# An antibody Fv against a helix-turn-helix protein of Bifidobacterium vansinderenii

Target, a DNA-binding helix-turn-helix protein or one domain of it: MVRNEQLPPVSGTARAIATFIKADAEQKDVSIADLARALGKARSYASIRYNGLKTWSFDDVDSIAPILGYPDGMSLLRKADQSRLS

Starting Fv: VH: QVQLQESGPGLVKPSETLSLTCTVSGYSITGKGMWNWIRQPFGKGLEWMGYIDSYGFTNFNPSLKNRVTISRDTSKNQFSLKLSSVTAADTAVYYCARFTRRTGMEYWGQGTTVTVSS VL: DIQMTQSPSSLSASVGDRVTITCRASQDIFDLLNWYQQKPGKAPKLLIYYASSLQSGVPSRFSGSGSGTDYTFTISSLQPEDIATYFCQQNYGDPLTFGGGTKLEIK

This is the structural model for those sequences.
Amino acid sequence: MVRNEQLPPVSGTARAIATFIKADAEQKDVSIADLARALGKARSYASIRYNGLKTWSFDDVDSIAPILGYPDGMSLLRKADQSRLS
Amino acid sequence: QVQLQESGPGLVKPSETLSLTCTVSGYSITGKGMWNWIRQPFGKGLEWMGYIDSYGFTNFNPSLKNRVTISRDTSKNQFSLKLSSVTAADTAVYYCARFTRRTGMEYWGQGTTVTVSS
Amino acid sequence: DIQMTQSPSSLSASVGDRVTITCRASQDIFDLLNWYQQKPGKAPKLLIYYASSLQSGVPSRFSGSGSGTDYTFTISSLQPEDIATYFCQQNYGDPLTFGGGTKLEIK
Repeated sequence: MVRNEQLPPVSGTARAIATFIKADAEQKDVSIADLARALGKARSYASIRYNGLKTWSFDDVDSIAPILGYPDGMSLLRKADQSRLS
Repeated sequence: QVQLQESGPGLVKPSETLSLTCTVSGYSITGKGMWNWIRQPFGKGLEWMGYIDSYGFTNFNPSLKNRVTISRDTSKNQFSLKLSSVTAADTAVYYCARFTRRTGMEYWGQGTTVTVSS
Repeated sequence: DIQMTQSPSSLSASVGDRVTITCRASQDIFDLLNWYQQKPGKAPKLLIYYASSLQSGVPSRFSGSGSGTDYTFTISSLQPEDIATYFCQQNYGDPLTFGGGTKLEIK
């Protein structure tokens, strides 16, 4: 497990996607624990991605899309891109 | 306290558009949560129709075949339903409700009956 | 779509009885399951959220349990005011879907 104080930086795209997921989850009352459960992962796995410290993989995005109201990860990413451009 | 109240015509002719408004008091519709329309034919189950979220994005039940539009007026703290090309099968009680993924639909309007008849 | 199969569709019990209603989801819904009570002419009222969490102001005789695809709603000691129709509802995936309902009557 990587400690937060020495994680390498994520790309601008990865940070934007994490920012959208966090904001979208907060407005829908989806917790980090809920995301972790949908992923089949530990809460810490979801937490570092949720906070933009590590990249959500495409498989991760596919796994969390339904709880956020999207049919698949591509739909989620499309909404993330739309929110960034407005 | 959060209150939701449906309003709109109780009688709609077949093939026309059903239009309802939900007025929200005690909470801003741009706050946390999704703002939903749910319907219930008499003596039958509940059907989720769709919601509008705090960003203004909408999601609809695909079973309604793109007949549903949900919009909002943030200055009046209202959100609205339009259901096009109605038939007798659309006769139901219509509810608005505030939804969150964790707690479900904690706040409901009282419901309004819409009858589709000639 | 996630289908919710609720059983039984109707139930008759005596005051003081333990009442059990079940819902089965067509896939894992990760405990994102709610229970509602609906009395005639009224909107549904949330009783249980997140499978087992009791909504504020709801009597402790109501409870929920289960995980994965199988969920149970229990009234530990039936009271006359509990006559209603009960619905489960999954809120993991859109479209949001409800169980068919259980009409509860007193013998």

The site on the target includes helical stretches around Gln27 and Lys28, Asp34 to Ala38, and Pro66 to Leu68, together with Lys79 and the loop residues Asp29, Val30 and Gly69. The heavy chain lies mainly over Gln27 to Val30, the light chain over Arg37, Ala38 and Pro66, and both reach Ile67 and Gly69.

Antibody residues are marked heavy or light and numbered sequentially along each chain, not by an antibody scheme; unmarked residues belong to the target. Each variant is built on and compared with the reference, the best design up to that point. All structures and effects on binding are calculated estimates that experiments would have to confirm.

## The light chain beside Arg37 and Ala38

Light Phe30Trp is computed to be strongly unfavorable. The original phenyl ring in CDR-L1 rests against Arg37 and Ala38, whereas with tryptophan the complex cannot be placed reliably. The larger indole may not fit against this helix.

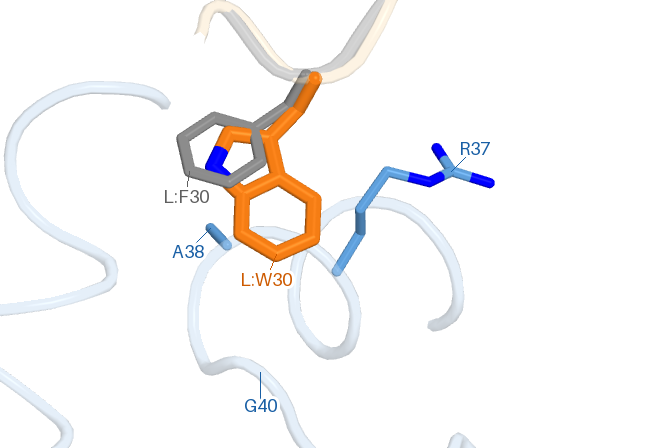
Light Phe30Trp, overlaid on the earlier design's pose near Arg37, Ala38 and Gly40, with the old side chain gray, the new one orange and target residues blue. Dashes in these pictures mark polar contacts in a single prediction; the text goes by what most predictions agree on, which may be fewer bonds.

Light Phe30Leu is computed to be favorable and becomes the reference. Leucine preserves the packing against Arg37 and Ala38, and a backbone hydrogen bond with Arg37 appears. A smaller hydrophobic side chain plausibly lets the loop settle closer to the helix.

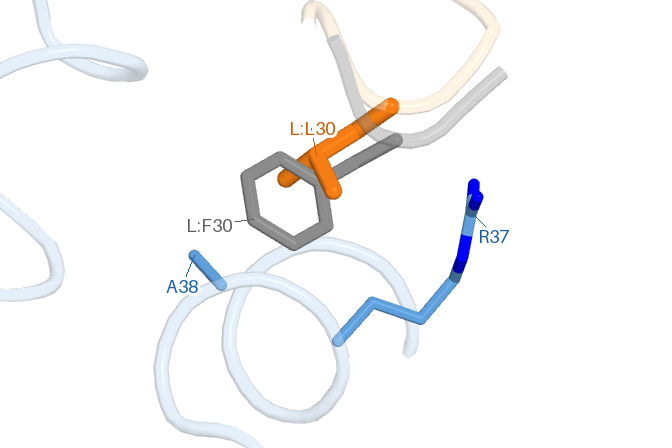
Light Phe30Leu beside Arg37 and Ala38.

For light Leu30Arg/Tyr92Leu, the computed effect is strongly unfavorable. In the reference, light Leu30 meets Arg37 and Ala38 while light Tyr92 covers Pro66 and Ile67; the variant has no dependable binding geometry. Arginine could be repelled by Arg37, and leucine offers less surface than the tyrosine ring, but the two effects cannot be separated.

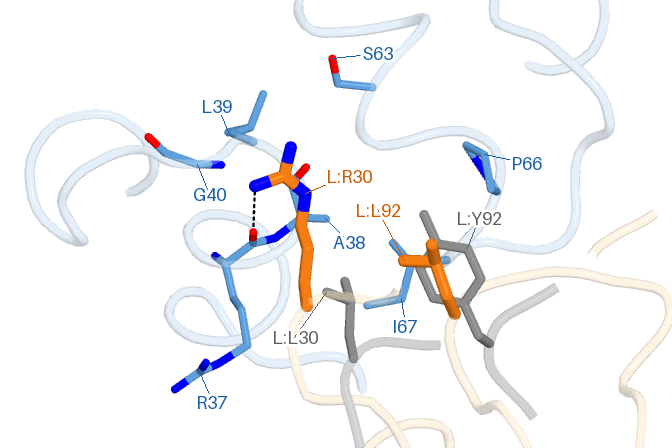
Light Leu30Arg/Tyr92Leu with Arg37, Ala38, Pro66 and Ile67.

## The contacts at Gln27 and Pro66 to Gly69

Heavy Gly33Met/Asn59Gln with light Asp94Asn is computed to be about neutral, so the reference stands. Heavy Met33 keeps the main-chain hydrogen bond to Gln27, although neighboring heavy Lys32 loses its salt bridge to Asp29. Heavy Gln59 gives up the asparagine's hydrogen bond to the Gly69 backbone, while light Asn94 gains one and packs there more closely than the aspartate. These changes may roughly cancel.

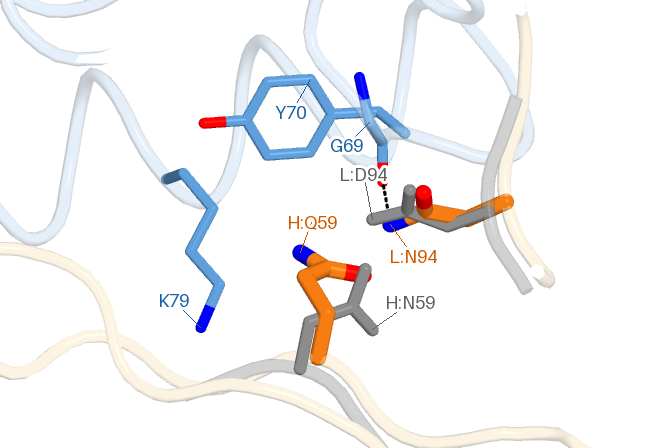
Light Asp94Asn and heavy Asn59Gln near Gly69, Tyr70 and Lys79.

Combining heavy Gly33Thr with light Leu32Ile/Gly93Lys is computed to be highly unfavorable. The bond to Gln27 and the packing on Ile67 persist, and light Lys93 lies against Pro66, which glycine only grazes. Heavy Lys32 gains contact with Glu26 and loses its salt bridge to Asp29. The preceding variant loses that bridge too, so the contacts do not readily explain a penalty this large.

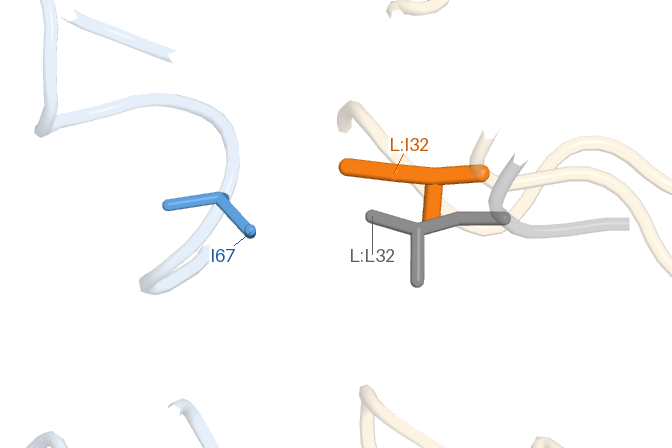
Light Leu32Ile against Ile67.

Light Gly93Asp alone is also computed to be strongly unfavorable. The glycine makes only marginal contact with Pro66, yet with aspartate no reliable complex is predicted. A short, negatively charged side chain may be poorly accommodated beside the nonpolar proline, or may distort CDR-L3.

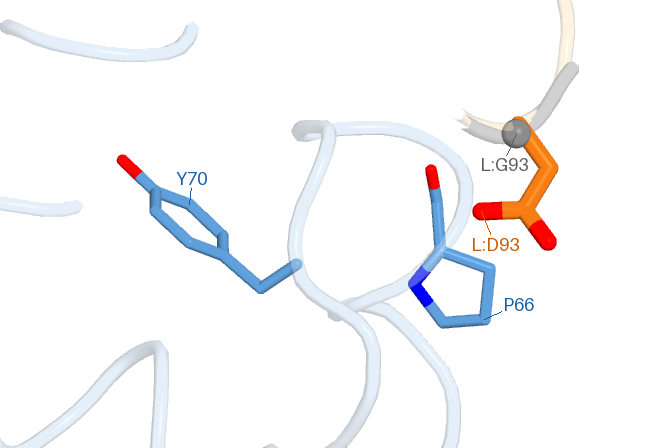
Light Gly93Asp near Pro66 and Tyr70.

## CDR-H2, CDR-H3 and their neighbors

Heavy Phe57Ile/Arg101Ile is computed to be very unfavorable. In the reference, heavy Phe57 lies against Lys79. Heavy Arg101 sits centrally, pairing its main chain with that of Lys28, packing against Lys28, Val30 and Ile67, and hydrogen bonding to the Ile67 backbone. Isoleucine has neither the arginine's reach nor its polar tip, which may contribute to the lack of a well-defined complex, though neither mutation is isolated.

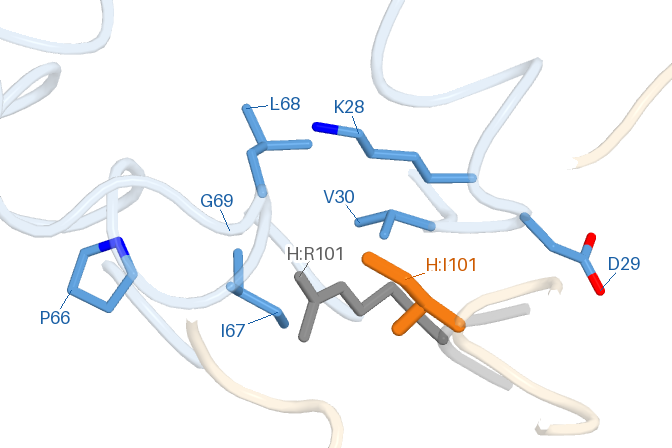
Heavy Arg101Ile among Lys28, Val30 and Ile67.

The pair heavy Ser54Ala/Phe57Ser is computed to be favorable and is carried forward. Heavy Ala54 trades the serine's side-chain hydrogen bond to Gln27 for packing and retains the backbone bond. Heavy Ser57 only brushes Lys79, where the phenyl ring had packed. The gain could come from a snugger fit at Gln27, from removing hydrophobic bulk beside a charged residue, or from both.

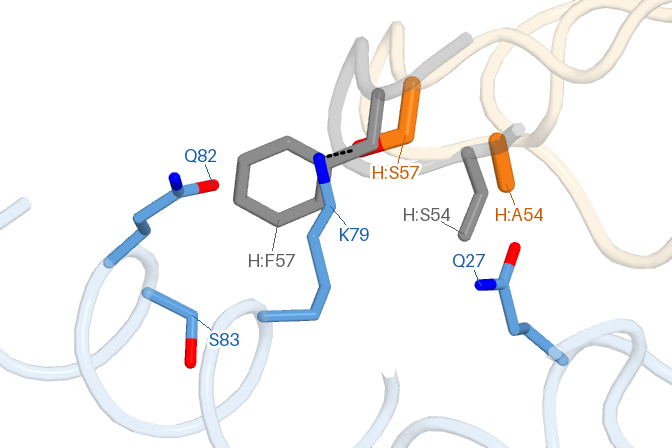
Heavy Ser54Ala/Phe57Ser with Gln27 and Lys79.

On this new reference, heavy Arg101Val is computed to be strongly unfavorable. Valine maintains the main-chain bond with Lys28 and the packing on Val30 and Ile67, but no longer packs against Lys28 or bonds to the Ile67 backbone. With nothing else changed, the loss of a long, positively charged side chain from CDR-H3 appears costly.

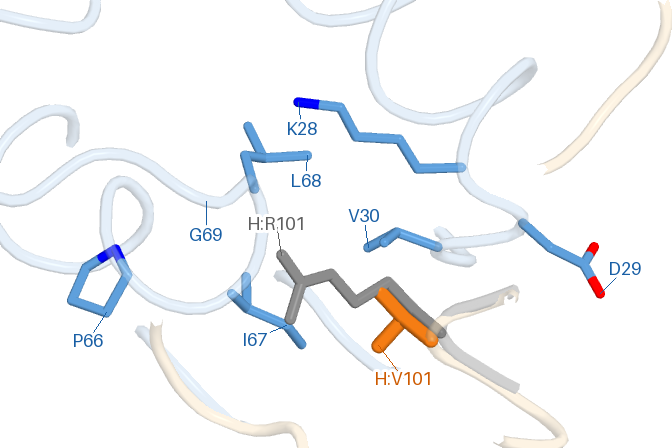
Heavy Arg101Val facing Lys28, Val30 and Ile67.

Heavy Tyr55Leu with light Leu32Phe/Gly93Arg makes little computed difference and is not retained. Heavy Leu55 packs on Gln27 as the tyrosine did, and light Phe32 extends its contact from Ile67 to Asp34. Light Arg93 lies along Pro66 and hydrogen bonds to the Pro71 backbone, so this position can take a side chain in some settings. Elsewhere, heavy Lys32 gains Glu26 and heavy Arg101 stops packing on Lys28. The extra contacts bring no net predicted benefit.

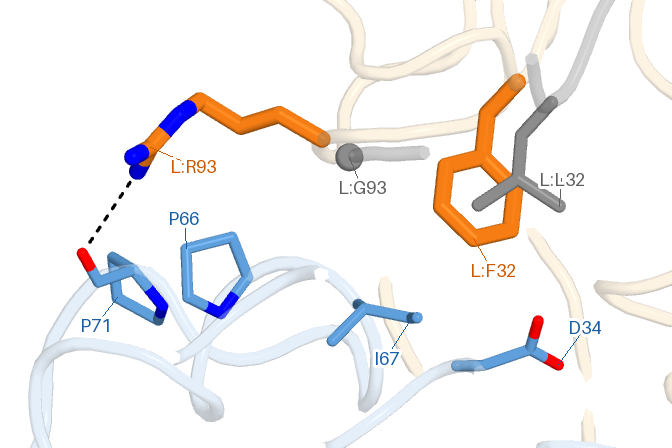
Light Leu32Phe/Gly93Arg with Asp34, Pro66, Ile67 and Pro71.

The computed effect of heavy Arg101Tyr is strongly unfavorable. The arginine threads among Lys28, Val30 and Ile67, but the tyrosine variant yields no trustworthy arrangement of the complex. A rigid, uncharged ring may be ill suited to a space that a flexible chain can follow.

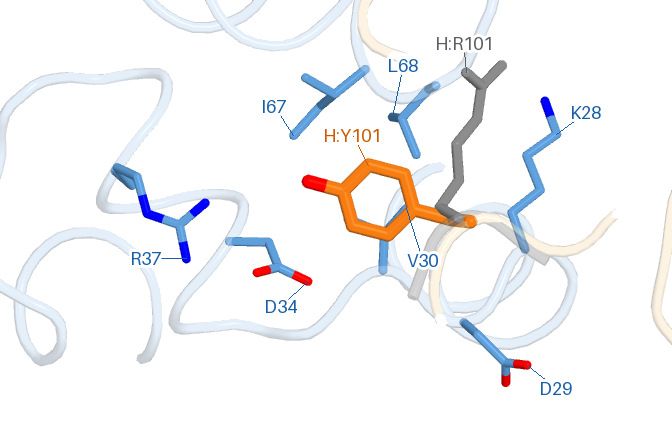
Heavy Arg101Tyr near Lys28, Val30, Asp34 and Ile67.

Heavy Ser57Ile with light Asp94Asn is computed to be unfavorable. Isoleucine restores packing on Lys79, and the asparagine adds a hydrogen bond to the Gly69 backbone while keeping the aspartate's packing. The added contacts do not account for the decline, although it fits the idea that hydrophobic bulk is unhelpful beside Lys79.

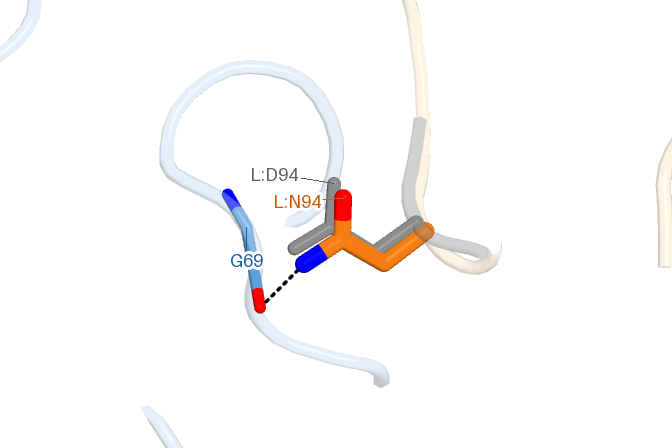
Light Asp94Asn beside Gly69.

Heavy Asn59Thr/Phe99Asn/Arg101Lys is computed to be essentially neutral, leaving the reference in place. Heavy Thr59 loses the hydrogen bond to Gly69, and heavy position 99 has no persistent target contact before or after. Heavy Lys101 keeps the main-chain bond to Lys28 and the packing on Lys28 and Val30, but loses the contacts with Ile67. In this combination, preserving length and positive charge may matter more than reaching Ile67.

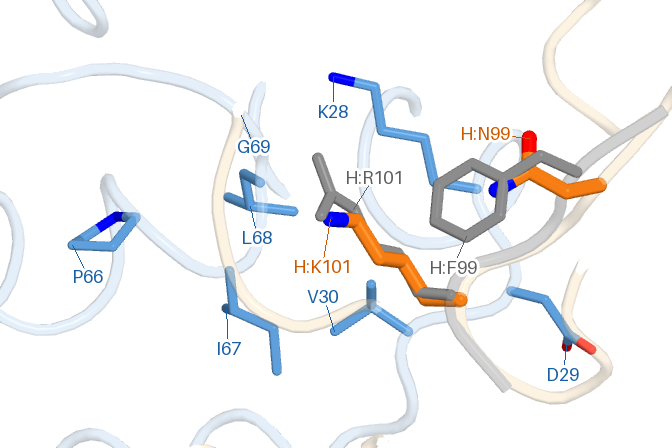
Heavy Arg101Lys/Phe99Asn near Lys28, Val30 and Ile67.

## The Asp29 loop and the Ile67 surface

Heavy Met34Asp/Thr100Tyr with light Asp94Gln is computed to be strongly unfavorable. Heavy Asp34 loses the methionine's packing on Lys28, heavy Tyr100 still lies against Asp29, and light Gln94 scarcely reaches Gly69. Heavy Lys32 loses both its packing and its salt bridge with Asp29. Several changes look helpful: heavy Gly31 bonds to Gln27, heavy Tyr55 engages Asp24 and Lys79, and heavy Asp53 no longer lies close to the like-charged Asp24. They apparently cannot make up for the losses around Lys28 and Asp29.

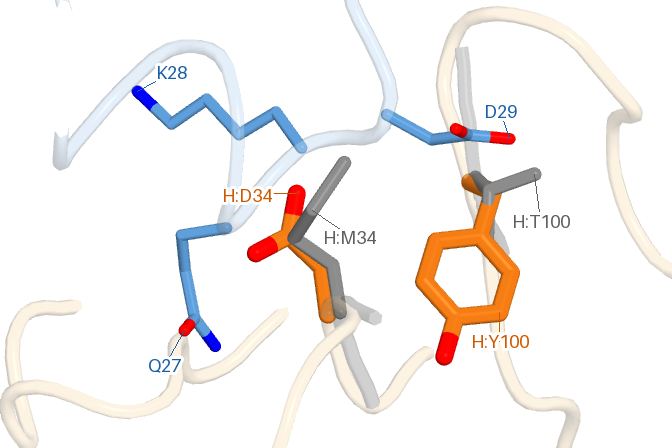
Heavy Thr100Tyr/Met34Asp with Gln27, Lys28 and Asp29.

Heavy Gly33Asp is computed to be highly unfavorable on its own. The main-chain bond to Gln27 survives, but heavy Lys32 disengages from Asp29. Methionine at this position also comes with loss of the salt bridge, in a neutral variant, so the further cost may lie in placing a negative charge near the acidic Asp24, Glu26 and Asp29.

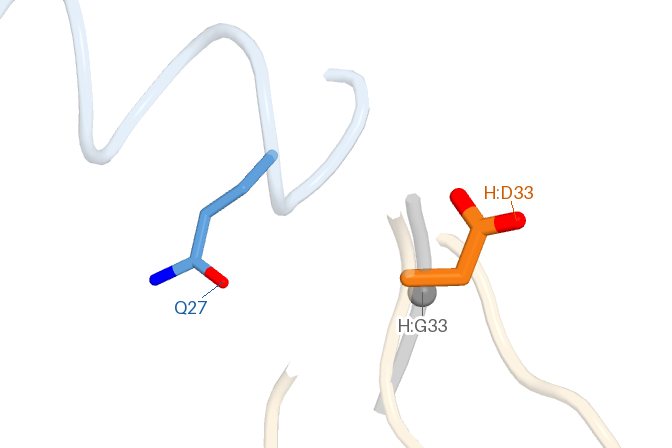
Heavy Gly33Asp next to Gln27.

Heavy Arg101Val/Thr103Arg with light Asp94Asn is computed to be favorable and becomes the reference. Heavy Val101 makes the same reduced set of contacts as in the single mutant. Heavy Arg103 just reaches Asp29, where threonine had no lasting target contact, and light Asn94 adds its hydrogen bond to the Gly69 backbone. Together these two mutations reverse the predicted effect of valine alone. The new arginine may restore positive charge to CDR-H3 near the acidic loop, but its contact is slight and neither companion mutation is tested singly.

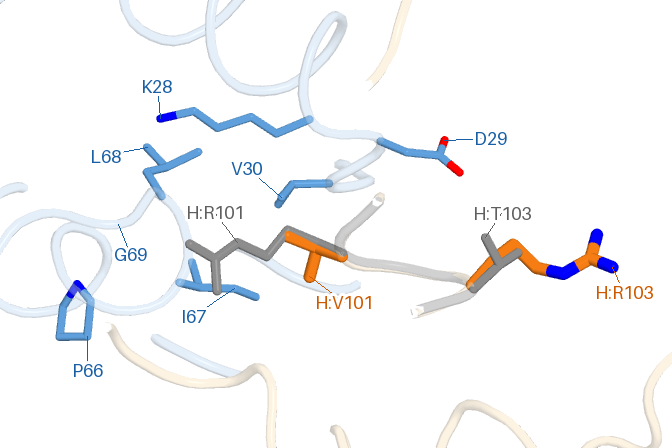
Heavy Arg101Val/Thr103Arg with Lys28, Asp29, Val30 and Ile67.

Light Leu32Ala is computed to be unfavorable and is not kept. Leucine packs against Ile67, whereas alanine makes no sustained contact with the target. Heavy Arg102 gains a salt bridge to Asp34, which seemingly does not repay the lost hydrophobic cover.

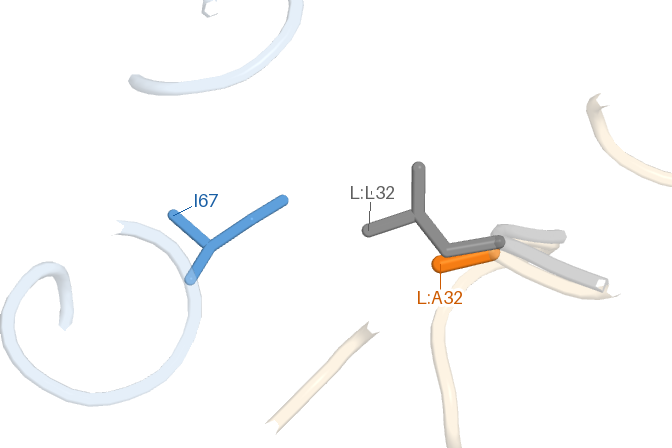
Light Leu32Ala opposite Ile67.

## What the target asks of a binder

The best design overall carries heavy Ser54Ala/Phe57Ser/Arg101Val/Thr103Arg and light Phe30Leu/Asp94Asn. It is computed to be far more favorable than the starting Fv, with a confidently modelled interface.

Final Fv: VH: QVQLQESGPGLVKPSETLSLTCTVSGYSITGKGMWNWIRQPFGKGLEWMGYIDAYGSTNFNPSLKNRVTISRDTSKNQFSLKLSSVTAADTAVYYCARFTVRRGMEYWGQGTTVTVSS VL: DIQMTQSPSSLSASVGDRVTITCRASQDILDLLNWYQQKPGKAPKLLIYYASSLQSGVPSRFSGSGSGTDYTFTISSLQPEDIATYFCQQNYGNPLTFGGGTKLEIK

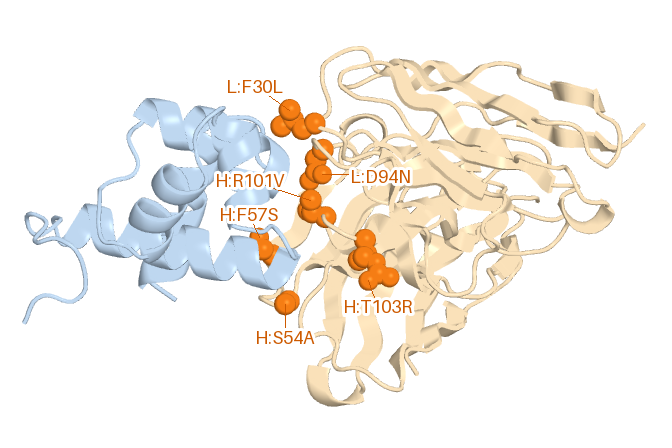
The final complex, with the target pale blue, the Fv pale orange and side chains that differ from the start shown as orange spheres.

The predictions favor an interface anchored on Gln27 to Val30 and Pro66 to Gly69. Heavy Gly33 and Val101 pair their main chains with Gln27 and Lys28, heavy Met34 packs on Lys28, and heavy Lys32 forms a salt bridge with Asp29. Light Leu32 and heavy Val101 give Ile67 hydrophobic cover, while light Tyr92 lies on Pro66 and bonds to the Ile67 backbone. The amides of heavy Asn59 and light Asn94 hydrogen bond to the Gly69 backbone.

At the edges, the predictions favor modest side chains: leucine at light 30 against Ala38, and the pairing of heavy Ala54 at Gln27 with heavy Ser57, which hydrogen bonds to Lys79 in the final model. In CDR-H3 they favor a long basic residue at heavy 101, or valine there when accompanied by heavy Arg103 and light Asn94.

The predictions weigh against tryptophan at light 30, alanine at light 32, aspartate at heavy 33 or light 93, and tyrosine or an uncompensated valine at heavy 101. Hydrophobic bulk beside Lys79 is a more tentative liability, since it is only examined alongside other mutations.